The starting design is a nanobody (VHH) modelled against a bacterial nucleotidyltransferase substrate binding protein of the HI0074 family. Every structure and binding effect described here is computed, not measured.

Target sequence: MNQKEIRWRQRFENFDKAYKQFQSAILDFGNLNILEKEGLVQRFEYTFELAWKTLKDYLESQDVIVKFPREIIKSAFHYEIIQDGEVWMDMLENPNLLAHTYNRERFNFAVKKIKEEYYGAILQVHNYLGGKI

Starting design: QVQLVESGGGLVQAGGSLRLSCAASGITGRFLAGAWYRQDPGKQRALVARIYGENIIIYDDSVKGRFTISRDNAKNTVHLQMNSLKPEDTAVYYCNALESDTSRKYWGQGTQVTVSS

Backbone model:
Amino acid sequence: MNQKEIRWRQRFENFDKAYKQFQSAILDFGNLNILEKEGLVQRFEYTFELAWKTLKDYLESQDVIVKFPREIIKSAFHYEIIQDGEVWMDMLENPNLLAHTYNRERFNFAVKKIKEEYYGAILQVHNYLGGKI
Amino acid sequence: QVQLVESGGGLVQAGGSLRLSCAASGITGRFLAGAWYRQDPGKQRALVARIYGENIIIYDDSVKGRFTISRDNAKNTVHLQMNSLKPEDTAVYYCNALESDTSRKYWGQGTQVTVSS
């Protein structure tokens, strides 16, 4: 196993751990109070960061060199690793805005997007990469 | 290879019920997720209900309490029980599913639901 293969597999192990903690919060969503929903947002943000970094390392192991998150997502969509390209771009373009908002309406919107759209998009990629291990 | 086929649509009076079914052929794994979308003329498809795994369920606000999404793992089918139907529910309904082995989303051909007043 070459160094590029080892690198993406090691990153995937961390992504998998973050994903499972994120998934557990989604499964328990109906029981989450406001503080716990803030934790859900933090788990999403960490999981999303590990997801696109794992995609970068995976693409590099396939001799596709992409450096920046937008290009990584575009390449992963082109190679059909990502099925939900528009959702992934939405995740990329809004994470900092979600992290810095204290507006209740924006927070509720972010939590709704995470539960209804973002979780499913990350689930799909997690399944894809898990099938390559 | 993977094909999704919807059934159970049709014409029904307001207040009635329909059960939509979505069956897969050509599947080598299993469904990781299933969903029902609706499409109104001239509009993009809109989510009605989604199920991830066995117990993460999302409904559009307009159908909560009236529609129930479910899946049958043994048969690789997804269902939408539609109760208390309203004329506003009239649309073409599409099944969408995420298949585990391909990690791809597939669409059915759509089934017409018409609710008369």

Numbering runs sequentially along each chain, not by an antibody scheme. The binder's CDR2 rests on the target's helical residues Ile26, Leu27, Glu116, Tyr119 and Gly120, while CDR1 meets target Leu123 and Asn127. CDR3 spans target Gln124, Asn127 and Tyr128 and reaches loop residues Glu80, Gln83 and Asp84. Each step mutates the working design, the best binder so far, and mutations carry forward only where stated.

Binder Leu32 lies against target Leu123 and Asn127, and binder Ser100 hydrogen-bonds to Asn127 through its backbone. What do L32V and S100K do?

Result: The pair is predicted to diminish binding greatly. The nanobody sits differently, with Val32 on target Gln83 and Lys100 salt-bridged to target Glu80. Either lost bulk or added charge could drive the move.

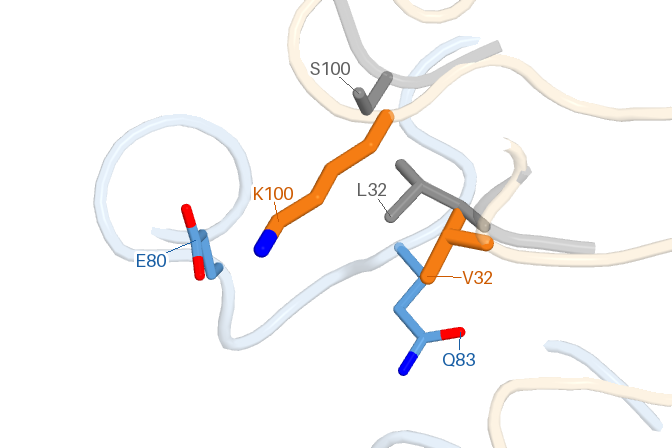
L32V and S100K near target Glu80 and Gln83, with the old binder overlaid on the new pose (old side chains gray, new orange, target blue). Each close-up shows one of several predicted models, with close polar atoms joined by dashes; the discussion ignores those that don't recur across predictions.

In CDR2, Asn55 only grazes target Leu27. How does N55G fare?

Result: It is predicted to boost binding and joins the working design. Gly55 makes no lasting contact, but binder Tyr52 now reaches target Leu123, and binder Glu54 touches target Leu27 and hydrogen-bonds to Tyr119. Glycine's backbone freedom probably lets its neighbours settle.

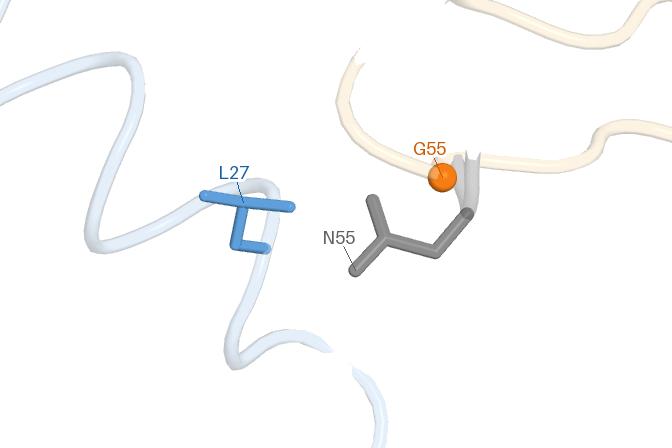
N55G beside target Leu27.

Binder Ser103 hydrogen-bonds to target Gln124, Asn127 and Tyr128, while binder Lys105 bonds to target Gln83 through its backbone and salt-bridges to Asp84. What about S103N with K105F?

Result: This step is predicted to be harmful. Asn103 keeps only the hydrogen bond to target Asn127, and Phe105 leans on target Gln83 and Gln124. Packing seems a poor trade for the lost polar bonds.

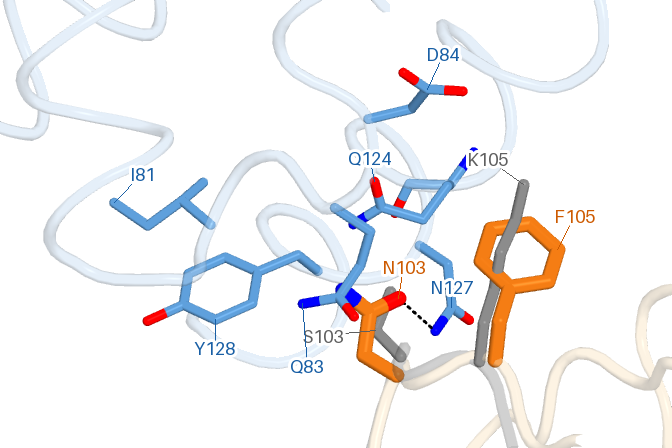
S103N and K105F among target Gln83, Asp84, Gln124, Asn127 and Tyr128.

In CDR3, Leu98 rests on target Gln124, and Arg104 salt-bridges to target Glu80 while touching Gln83. What follows from L98V and R104Q?

Result: Predicted binding is sharply diminished. No reliable placement emerges, so there are no contacts to explain why.

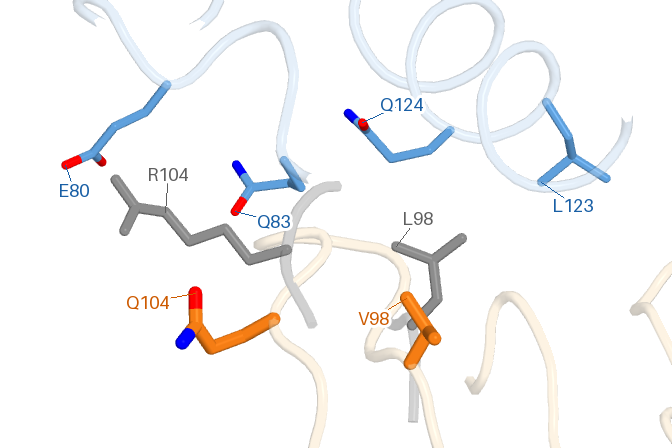
L98V and R104Q with target Glu80, Gln83, Leu123 and Gln124.

CDR2's Arg50 hydrogen-bonds to the backbone of target Glu116, and binder Leu98 touches target Gln124. How do R50K and L98I compare?

Result: Together they are predicted to diminish binding. Both contacts persist and the framework gains others, but binder Glu54 loses its packing with target Leu27 and Tyr119, and binder Ile58 leaves target Glu116. A looser CDR2 may be the cost.

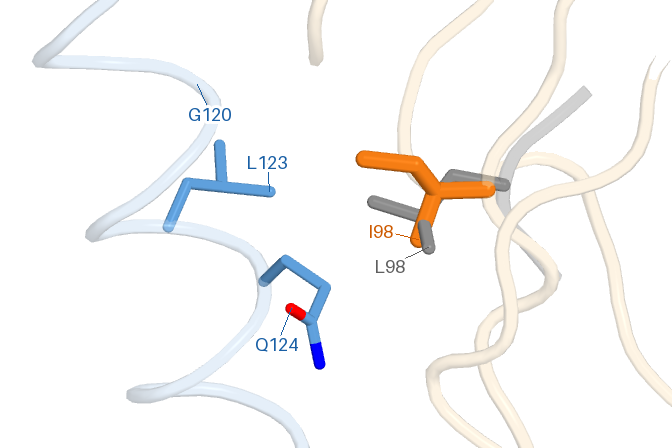
L98I near target Gly120, Leu123 and Gln124.

CDR1's Ala33 has no stable target contact, while CDR2's Ile56 sits on target Ile26, Leu27 and Tyr119. What happens with A33M and I56L?

Result: The pair is predicted to be helpful, and both mutations carry forward. Met33 has no stable contact either, and Leu56 touches only target Ile26 and Tyr119. The contacts do not explain the gain, and neither mutation can be credited alone.

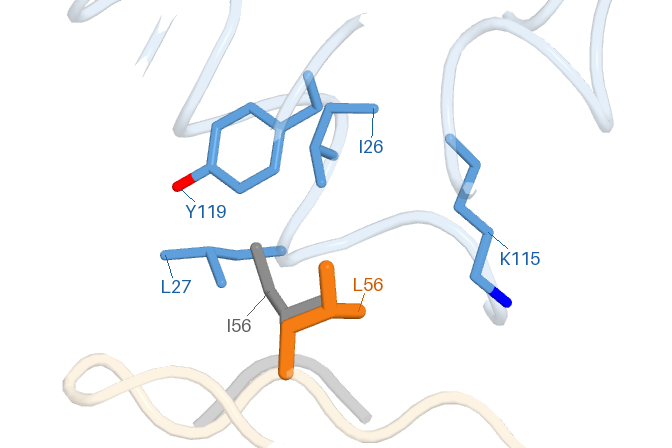
I56L among target Ile26, Leu27, Lys115 and Tyr119.

Binder Leu32 meets target Leu123 and Asn127, and binder Leu98 meets target Gln124. What is the effect of L32I with L98H?

Result: They are predicted to be very harmful. The binder shifts, putting Ile32 on target Gln83 and His98 on target Phe77. One or both leucines may help hold the original alignment.

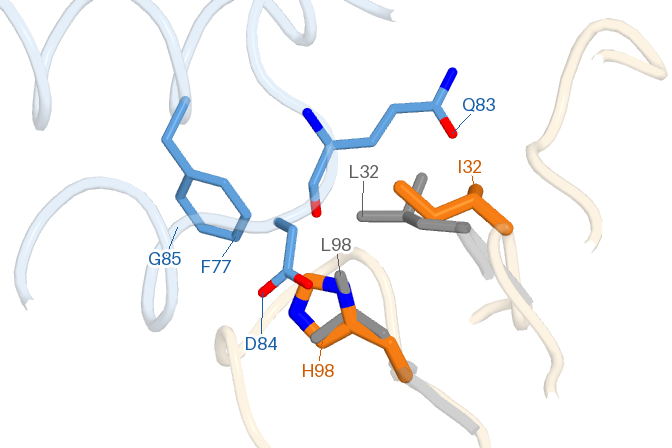
L32I and L98H near target Phe77, Gln83 and Asp84, with the old binder overlaid on the new pose.

Binder Arg50 bonds to target Glu116's backbone, and binder Leu56 contacts target Ile26 and Tyr119. Where do R50D and L56V lead?

Result: Binding is predicted to diminish severely, and the complex cannot be modelled with confidence. Aspartate might repel target Glu116, and valine might fall short of the hydrophobic patch.

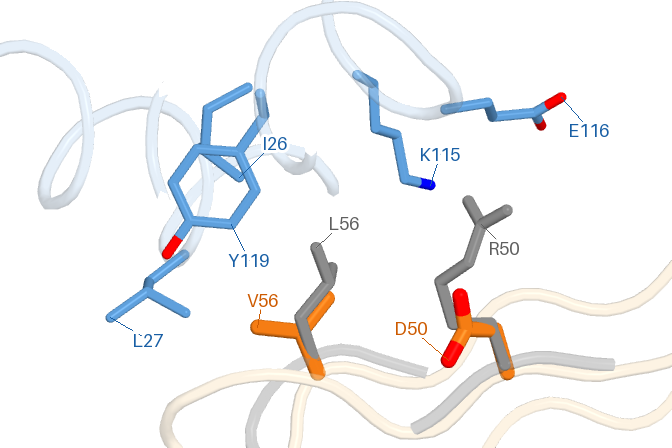
R50D and L56V overlaid on the earlier pose, near target Ile26, Leu27, Glu116 and Tyr119.

Binder Arg104 pairs its charge with target Glu80 and lies along Gln83. What does R104H do?

Result: It is predicted to be harmless but no real gain, so arginine stays. His104 hydrogen-bonds to target Glu80 and still touches Gln83, suggesting that a hydrogen bond can replace this salt bridge.

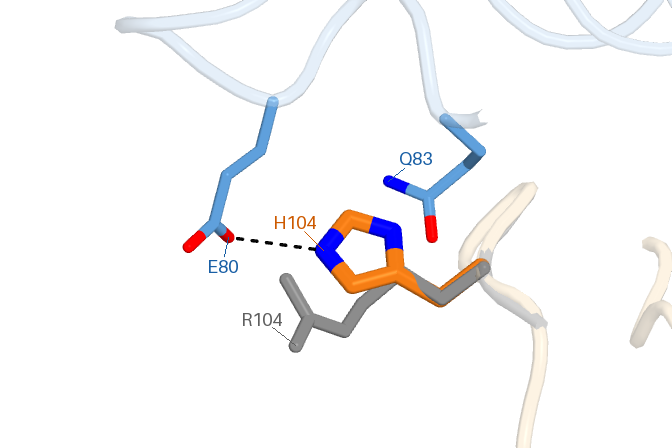
R104H beside target Glu80 and Gln83.

Binder Arg50 offers its hydrogen bond to the backbone of target Glu116. How does R50V fare alone?

Result: The mutation is predicted to be harmful. Val50 holds no steady contact, probably because its short, nonpolar side chain cannot supply that bond.

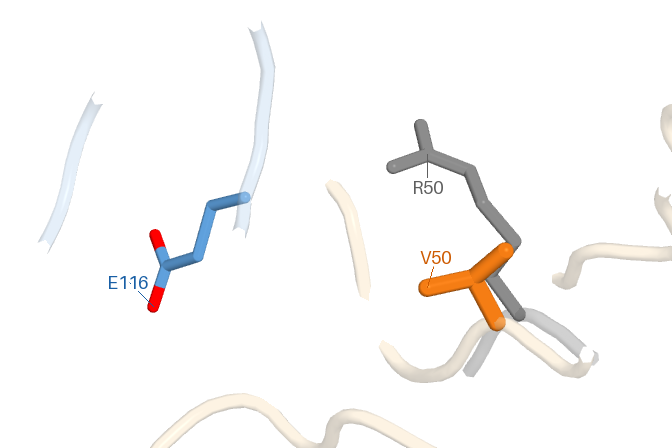
R50V near target Glu116.

Binder Lys105 makes a backbone hydrogen bond to target Gln83 and both touches and salt-bridges to Asp84. What about K105R?

Result: Arginine is predicted to diminish binding. It keeps all those contacts and adds packing against target Gln83, so the contacts leave the loss unexplained.

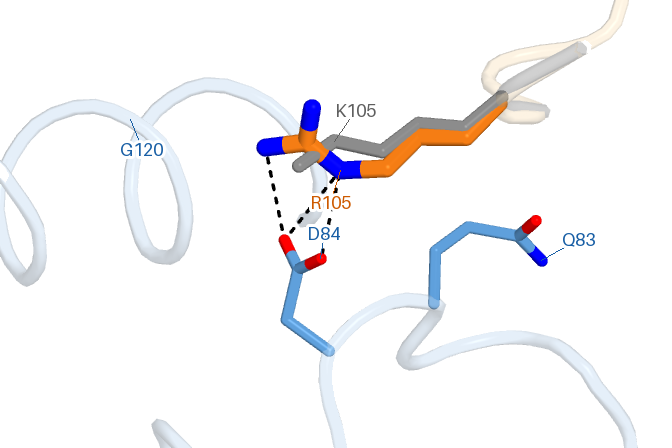
K105R with target Gln83, Asp84 and Gly120.

Binder Leu32 touches target Leu123 and Asn127, and binder Arg104 engages target Glu80 and Gln83. What if L32H and R104H come together?

Result: The step is predicted to be highly harmful. The binder moves, His32 retains only target Leu123, and His104 only target Gln83. Since R104H alone changes little, the likelier cause is polar His32 against a hydrophobic partner.

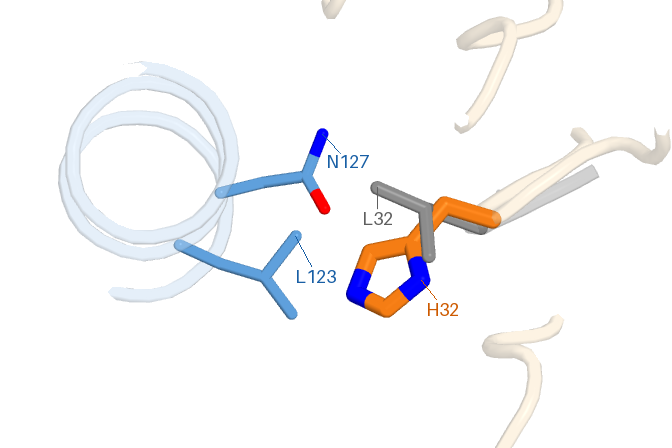
L32H beside target Leu123 and Asn127.

Binder Leu98 lies on target Gln124, and binder Ser100's backbone bonds to target Asn127. What comes of L98Y and S100I?

Result: They are predicted to diminish binding markedly. Ile100 keeps the backbone bond, and Tyr98 adds contacts with target Gln83 and Asp84. However, binder Ser103's backbone loses its bond to target Gln124, and binder Glu54 its packing with target Tyr119. The extra bulk may displace better contacts.

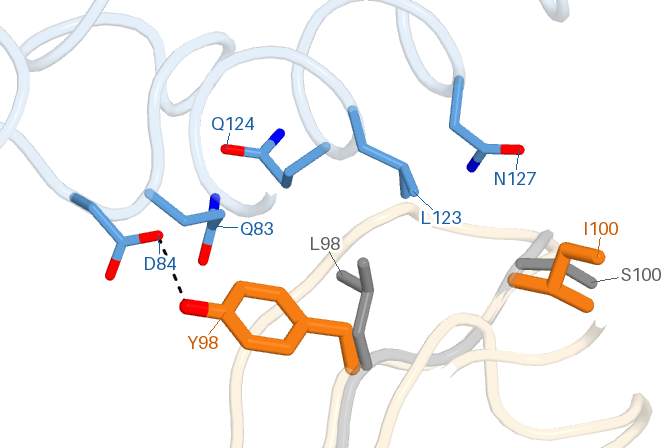
L98Y and S100I among target Gln83, Asp84, Gln124 and Asn127.

CDR2's Tyr52 covers target Tyr119, Gly120 and Leu123, while binder Lys105 holds target Gln83 and Asp84. How do Y52W and K105S perform?

Result: The combination is predicted to be very harmful. Trp52 covers the same residues, but Ser105 merely brushes target Gln83 and the binder shifts. The missing salt bridge, the larger ring or both may be responsible.

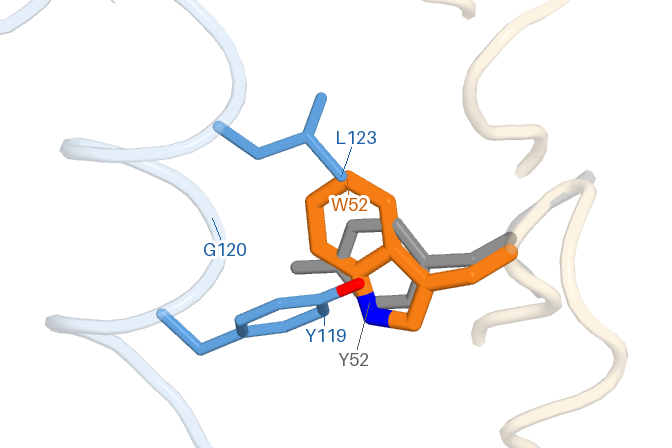
Y52W with target Tyr119, Gly120 and Leu123.

CDR2's Glu54 rests against target Leu27 and Tyr119 and hydrogen-bonds to the latter. What does E54F bring?

Result: It is predicted to diminish binding steeply. Phe54 touches both residues but cannot form the hydrogen bond, and binder Leu56 loses target Tyr119. That bond may anchor the loop.

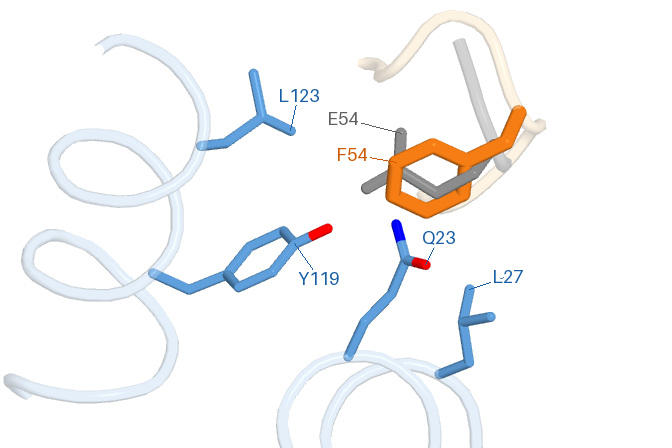
E54F among target Gln23, Leu27, Tyr119 and Leu123.

Binder Leu56 sits on target Ile26 and Tyr119, and binder Leu98 on target Gln124. What happens with L56Y and L98V?

Result: These mutations are predicted to be strongly harmful. Tyr56 trades target Tyr119 for Leu27, Val98 scarcely reaches target Gln124, and binder Ser103 loses a hydrogen bond there. Too much bulk at one site or too little at the other could explain it.

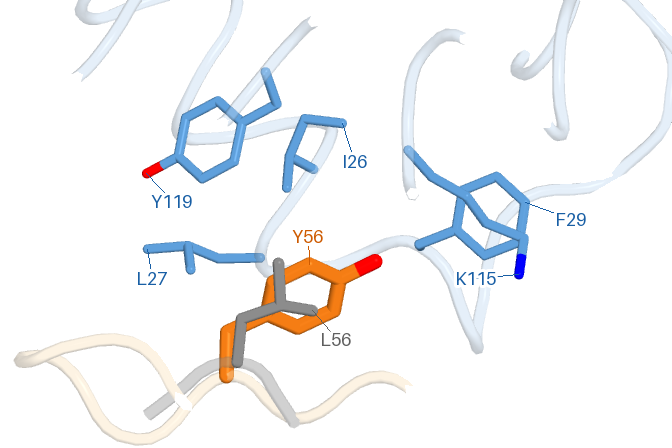
L56Y near target Ile26, Leu27, Phe29 and Tyr119.

The best design overall carries A33M, N55G and I56L. Together they are predicted to boost binding greatly over the start, and the interface is modelled with confidence.

Final design: QVQLVESGGGLVQAGGSLRLSCAASGITGRFLMGAWYRQDPGKQRALVARIYGEGLIIYDDSVKGRFTISRDNAKNTVHLQMNSLKPEDTAVYYCNALESDTSRKYWGQGTQVTVSS

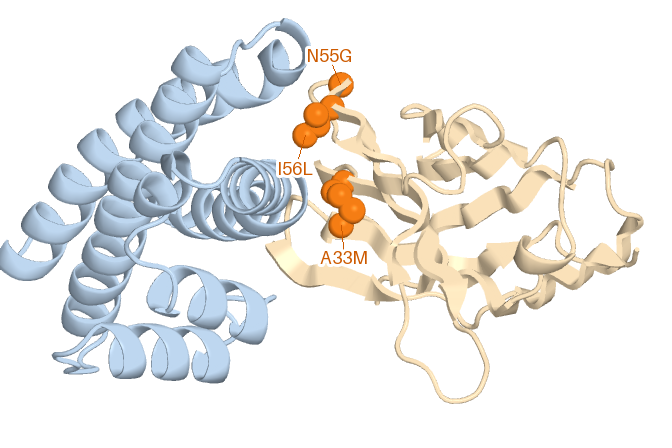
The final complex, with the target pale blue, the binder pale orange and side chains that differ from the start as orange spheres.

What does this target want from a binder?

On the target's helices, the predictions favor closely fitted packing: binder Leu32 on target Leu123 and Asn127, binder Tyr52 over target Tyr119, Gly120 and Leu123, binder Leu56 on target Ile26 and Tyr119, and binder Leu98 on target Gln124. These positions change only in pairs, so their individual preferences remain inferences. Glycine at binder position 55 is favored on its own evidence, apparently through its neighbours.

Around that packing, the predictions favor specific polar partners: binder Glu54 for target Tyr119, binder Arg50 for target Glu116's backbone, the small binder Ser103 for target Gln124, Asn127 and Tyr128, and binder Lys105 for target Asp84. Binder position 104 accepts arginine or histidine opposite target Glu80.

The predictions argue against trading these polar bonds for hydrophobic contact and against reshaping the leucines at binder positions 32 and 98. Even a conservative mutation that keeps its contacts, such as K105R, can diminish predicted binding.